The target is the type I-E CRISPR-associated protein Cas6/Cse3/CasE from Ignavibacteriota.

Target sequence: MLHLSLITLPRESLKWRFLKPYELHQILWKGFGNLERGEQKKRFLYRHNELNDVHSVLVQSVTEPDWSFLANEADGSIVQMKSFNPLAISGEKPLRFMLRANPVVTRKYPDGTKRRIAVGSDRKRLQKILNVESLSDLPSRELMLMNWLQKCGEKKGFAIASASNGSREQMLCEVGPNRDIILRKHDQKSTKDRITITSVDFTGMLKVTDVQKFATAMQAGIGRARSFGCGLLSVAIG

Starting nanobody, numbered sequentially along the chain: QVQLQESGGGLVQAGGSLRLSCAASGNTFSDEIMGWYRQAPGKEREFVAAISSFGFTSYADSVKGRFTISRDNAKNTVYLQMNSLKPEDTAVYYCASIDSGYWGQGTQVTVSS

Structure prediction before any mutation:
Amino acid sequence: MLHLSLITLPRESLKWRFLKPYELHQILWKGFGNLERGEQKKRFLYRHNELNDVHSVLVQSVTEPDWSFLANEADGSIVQMKSFNPLAISGEKPLRFMLRANPVVTRKYPDGTKRRIAVGSDRKRLQKILNVESLSDLPSRELMLMNWLQKCGEKKGFAIASASNGSREQMLCEVGPNRDIILRKHDQKSTKDRITITSVDFTGMLKVTDVQKFATAMQAGIGRARSFGCGLLSVAIG
Amino acid sequence: QVQLQESGGGLVQAGGSLRLSCAASGNTFSDEIMGWYRQAPGKEREFVAAISSFGFTSYADSVKGRFTISRDNAKNTVYLQMNSLKPEDTAVYYCASIDSGYWGQGTQVTVSS
Repeated sequence: MLHLSLITLPRESLKWRFLKPYELHQILWKGFGNLERGEQKKRFLYRHNELNDVHSVLVQSVTEPDWSFLANEADGSIVQMKSFNPLAISGEKPLRFMLRANPVVTRKYPDGTKRRIAVGSDRKRLQKILNVESLSDLPSRELMLMNWLQKCGEKKGFAIASASNGSREQMLCEVGPNRDIILRKHDQKSTKDRITITSVDFTGMLKVTDVQKFATAMQAGIGRARSFGCGLLSVAIG
Repeated sequence: QVQLQESGGGLVQAGGSLRLSCAASGNTFSDEIMGWYRQAPGKEREFVAAISSFGFTSYADSVKGRFTISRDNAKNTVYLQMNSLKPEDTAVYYCASIDSGYWGQGTQVTVSS
């Protein structure tokens, strides 16, 4: 069983007005503060959206959280909870999905250099290495990112659904823009001390190809940067 | 490391057909977007076709309807079927592992009128 919590925090409250991404993760961890030392593998995944007047935070966890510390706030915070069995998800029909992921890979280039990059972010470098005239001579950023997600799915029991139009197939996936969170150490003034977390929103339709692998992947998350609200794969059962 | 070797080039009459092959060695082939590029004498290398790891394709406008890219992941091989060849298709054709930036050695295609 997995637990879903939808937490709505008013942005006009002094407590939540300027909520930072890492601060949110620390606050959410308090919902699991009664866990004993060594239960760290029973972690949570979350996705944060800033809406007009609220922070909307979806949290998925293996352990039932205790949000009573939020209920003691007289600021209009709302918590809604439900649970579901990921092994009960049918693999017969495509599901709607949303994923915010940190799509980072390690690339080893022909000159021997090795870099960690967000997929699609190195297209100008590839243009130079491949010695092509234009970025339009390379696959699109979106195709590169969809290829990354499809490869994740191969190992994790899902595939991006496709639609046929005559002899052509189209992947049913939309790829959002890069969103970067730039972090600096408190006493550092150099750009080499920056930490950049890149996230990308994927939405569309997927097929479950292996129910057990898929259930494991939903619990574990897709990609990295879980502390910054990446990796939660959400589906609509239909 | 990825190593790419093209084959199947040669001399062909205008209107004819050729099939190029690109054999890859290395354990990342099935994950990569693969492509074909070409370079005519005195010109820049230009895009011809690309295929995703799961078979989704794109083509340059100049070759749409005449060329077909395909892949066989079991054989670690990418193909370019070239039909209705024209003299302006004359070039050295290069296979590429696009995501990683690796080239093959190239194979000459010459189309005579």

All structures and binding outcomes here are computed, not measured.

The first mutant, S52D+Y102W, has a far looser predicted hold on the target than the starting design. Originally, S52 in CDR2 only grazes the target's L143 and N147, while Y102 in CDR3 hydrogen-bonds to the target's K108 backbone and rests on P110. The mutant has no reliable pose. A charge beside leucine or a bulkier ring could each be responsible, so the start remains the working design.

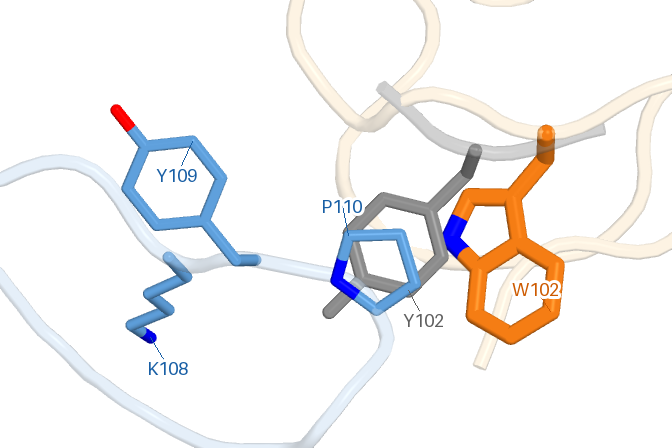
Y102W near target K108, Y109 and P110, with the old side chain gray, the new one orange and target residues blue. Throughout, dashed lines are the polar contacts of just the one model drawn; the discussion ignores those that don't recur across predictions.

F54I, in CDR2, reduces predicted target engagement. Isoleucine keeps phenylalanine's contact with target Q150 and adds M171, but the binder's Y102 loses its backbone hydrogen bond. The local contacts don't explain the decline, and F54 stays.

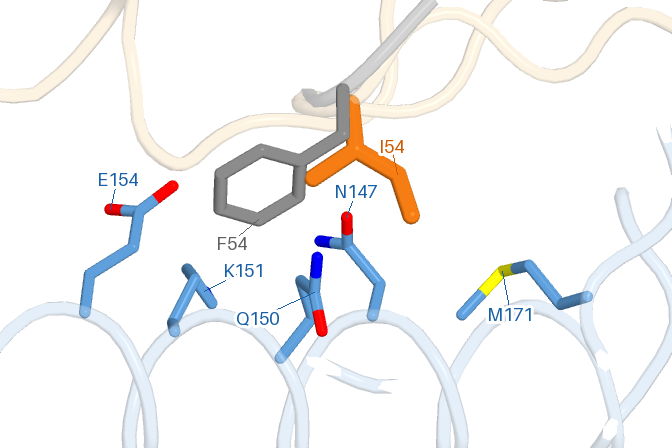
F54I beside target N147, Q150, K151, E154 and M171.

For I33A+I98D, predicted affinity falls steeply. I33 in CDR1 normally sits against the target's P139, L143, M144 and N147, and I98 in CDR3 also leans on P139. No convincing pose remains. Shrinking one side chain and charging the other plausibly undermines this mostly hydrophobic patch, and both mutations are dropped.

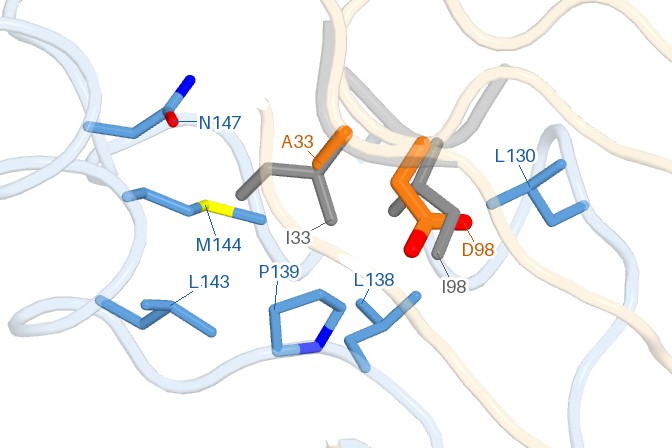
I33A+I98D laid onto the earlier pose, near target L130, P139, L143 and M144.

Following F56Y in CDR2, the modelled complex binds about as well as before. Phenylalanine merely brushes target E169, whereas tyrosine lies against L143 and M171. Binder Y37 gains packing on target D137, and Y102 loses its hydrogen bond. These changes may offset one another, and the working design is unchanged.

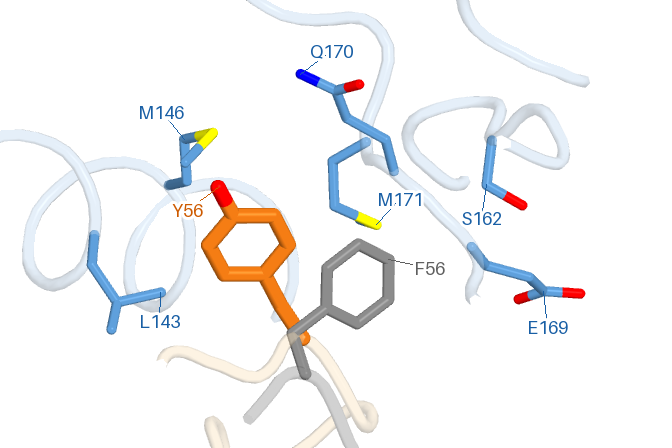
F56Y near target L143, M146, E169 and M171.

With D31L+F54L, the predicted grip is much weaker. D31 in CDR1 has a salt bridge to target K151 and a backbone hydrogen bond to N147, though it also sits near the like-charged E154. Leucine cannot form that salt bridge, and the second mutation removes the ring resting on target Q150. The mutant cannot be placed reliably, neither mutation can be singled out, and both are discarded.

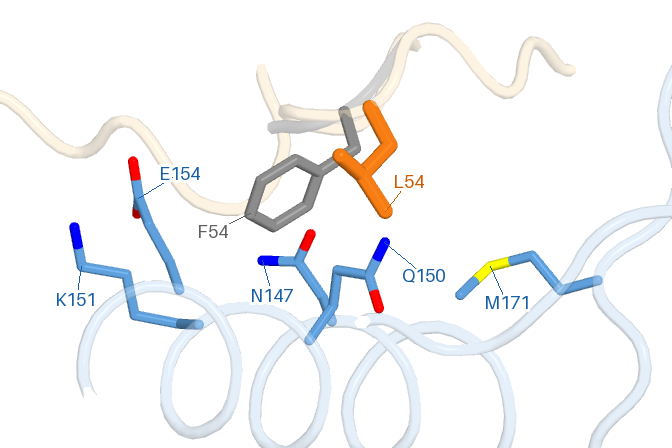
F54L laid onto the earlier pose, beside target Q150, K151 and E154.

The computed effect of F56L+G101R is weaker engagement. L56 reaches the target's L143, M146 and M171, and R101 in CDR3 presses on P110 and I129, which glycine only skimmed. Binder E44, A50 and S52 also gain contacts, but D31 and Y102 lose their hydrogen bonds. The added packing may not make up for those losses, and the pair is left behind.

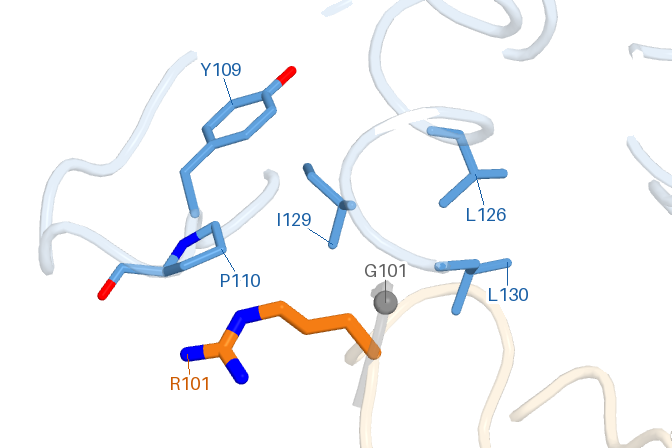
G101R near target P110, L126, I129 and L130.

For I98D alone, predicted affinity drops sharply. Isoleucine's contact with target P139 gives way to a complex with no dependable pose. Burying a carboxylate against a nonpolar surface is probably too costly, so I98 stays. This mutation could account for the earlier I33A+I98D result by itself, leaving the effect of I33A unknown.

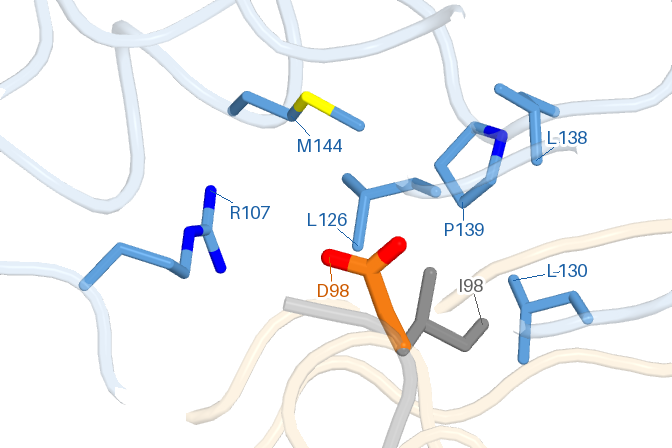
I98D near target L126, L130, L138 and P139.

Following S30N+Y102H, the complex shows improved predicted binding. Position 30 in CDR1 has no stable target contact before or after, and histidine gives up tyrosine's contacts with target K108 and P110. The pose shifts: binder D31 loses its links to N147 and K151, while in the framework Y37 packs on target D137, E44 meets E133, and F47 makes a backbone hydrogen bond to D137. The gain may come from this reseating rather than from either new side chain directly. This mutant becomes the working design.

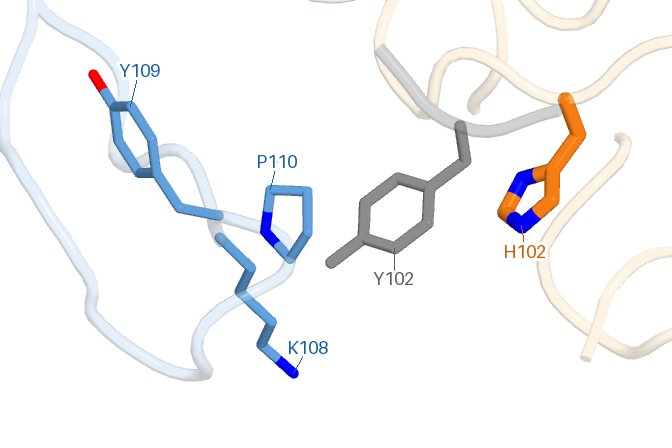
Y102H beside target K108, Y109 and P110.

Judged against that design, F54T+I98V has a firmer predicted hold. In the shifted pose, F54 lies across the target's Q150, K151 and E154. Threonine keeps Q150 and hydrogen-bonds to N147 through both backbone and side chain. V98 gives up target L126 but retains L130 and P139, and binder I33 and F56 gain contacts with P139 and I160, respectively. A small hydroxyl-bearing residue seems well suited to this polar stretch of helix, although the two mutations cannot be credited separately. Both carry forward.

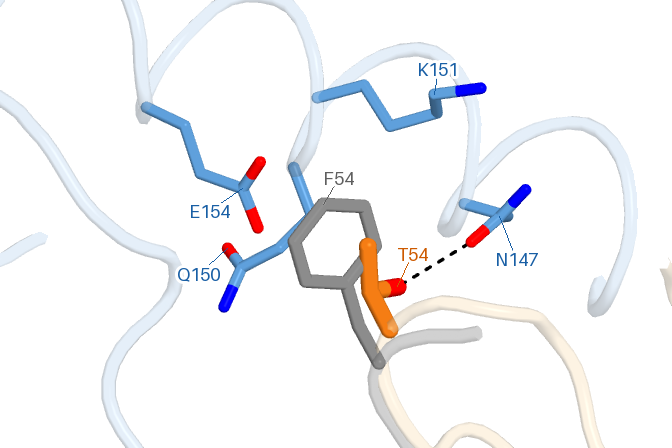
F54T beside target N147, Q150, K151 and E154.

Introducing H102Y lowers predicted engagement. Histidine has no lasting contact, while the restored tyrosine touches target P110 without recovering its K108 hydrogen bond, and binder I33 picks up M144. These contacts don't explain the loss. The reversal does isolate position 102, showing that histidine is favored in this background, so it stays.

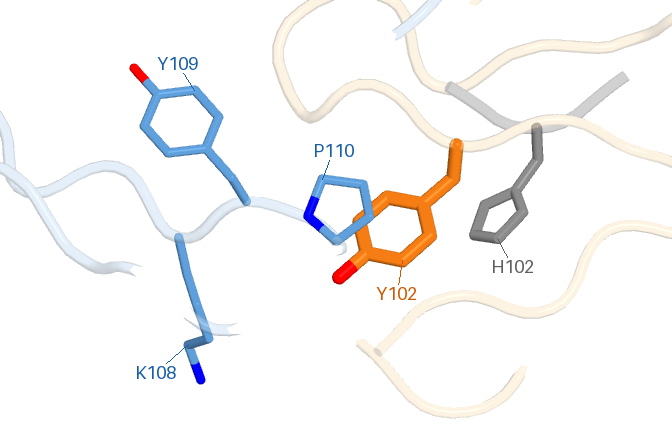
H102Y near target K108, Y109 and P110.

For S58Y in CDR2, computed affinity declines heavily. Serine lightly touches the target's P139, S140 and L143, and tyrosine only grazes L143. Binder F47 loses its hydrogen bond to D137, and both F47 and A50 come off P139, despite new contacts from I33, D99 and H102. The large ring probably disturbs how its neighbors sit on this target loop. It is not kept.

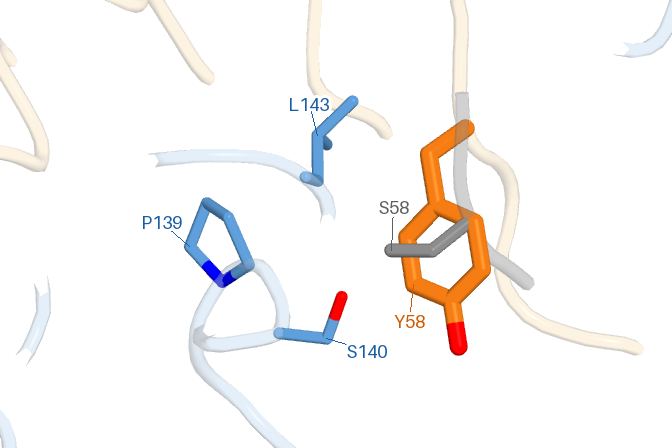
S58Y near target P139, S140 and L143.

Following S52W+F56Y, predicted binding is severely impaired. In the working design, S52 fits against target L143 and hydrogen-bonds to N147, while F56 is nestled among L143, M146, N147, Q150, I160 and M171. The mutant has no trustworthy pose. Crowding by tryptophan is a reasonable suspect, but F56Y was tolerated only before the pose shifted, so it may contribute too. Neither is retained.

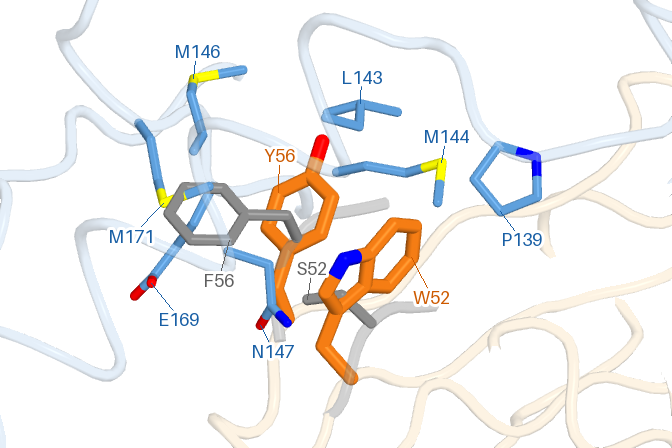
S52W+F56Y near target L143, M146, N147 and M171.

With S53Y+S97K, the predicted hold is neither firmer nor looser. In CDR2, tyrosine trades serine's hydrogen bond to target N147 for a glancing contact. In CDR3, lysine skims target L130 just as serine did, and binder I33 gains M144. Both positions appear to have room to spare, but the working design stays as it is.

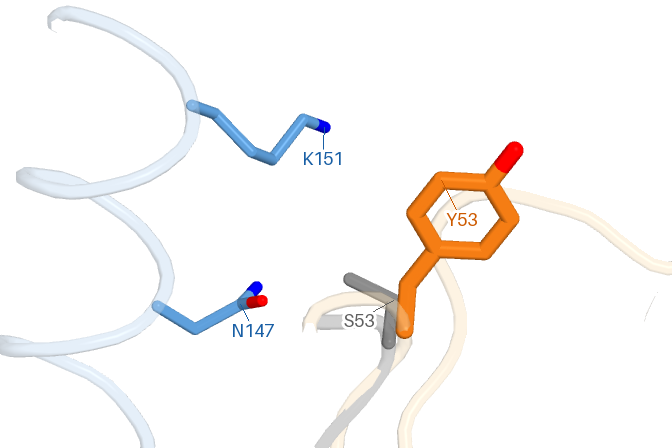
S53Y beside target N147 and K151.

The modelled effect of S58D is stronger engagement. Where serine made only light contact, aspartate hydrogen-bonds to both the backbone and side chain of target S140 and packs against L143. A short carboxylate seems to reach these donors without tyrosine's bulk, outweighing the loss of binder F47's contact with P139. The mutation is kept.

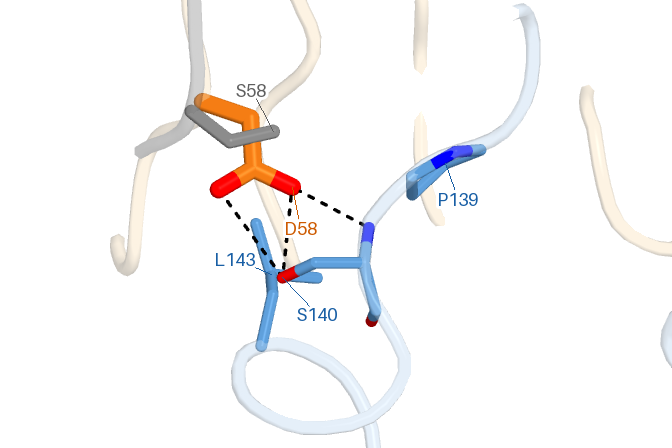
S58D near target P139, S140 and L143.

The best design overall is S30N+F54T+S58D+I98V+Y102H, which has a confidently modelled interface and is predicted to bind far better than the start.

Final sequence: QVQLQESGGGLVQAGGSLRLSCAASGNTFNDEIMGWYRQAPGKEREFVAAISSTGFTDYADSVKGRFTISRDNAKNTVYLQMNSLKPEDTAVYYCASVDSGHWGQGTQVTVSS

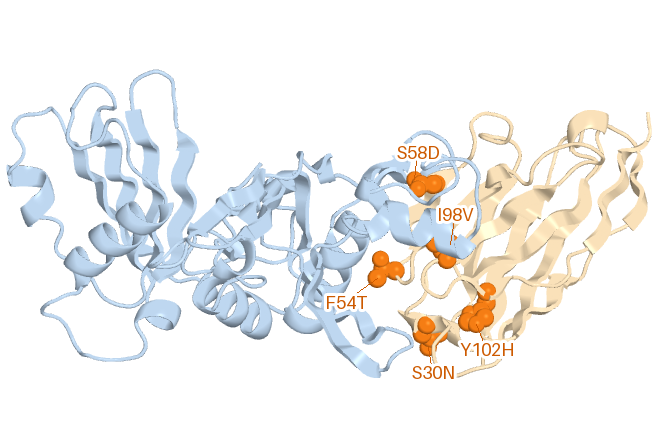
The final complex, with the target pale blue, the binder pale orange and side chains that differ from the start as orange spheres.

For this target, the predictions favor hydrophobic coverage with short polar side chains alongside. Binder I33, A50, V98 and W103 together cover the target's L130, P139, L143 and M144, while F56 occupies the patch around M146, I160 and M171. Binder S52, S53 and T54 hydrogen-bond to target N147, though the bond from S53 looks dispensable. Acidic residues fit at binder 58, facing target S140, and at 31, which again forms a salt bridge with K151 in the final model. Framework Y37 and F47 hold target D137.

The predictions argue against aspartate at binder 98, tyrosine at 58 and, in the original pose, isoleucine at 54. At 102 they prefer histidine to tyrosine, even though tyrosine makes more contact. Charge or bulk at 52 also looks risky, but that evidence comes only from paired mutations.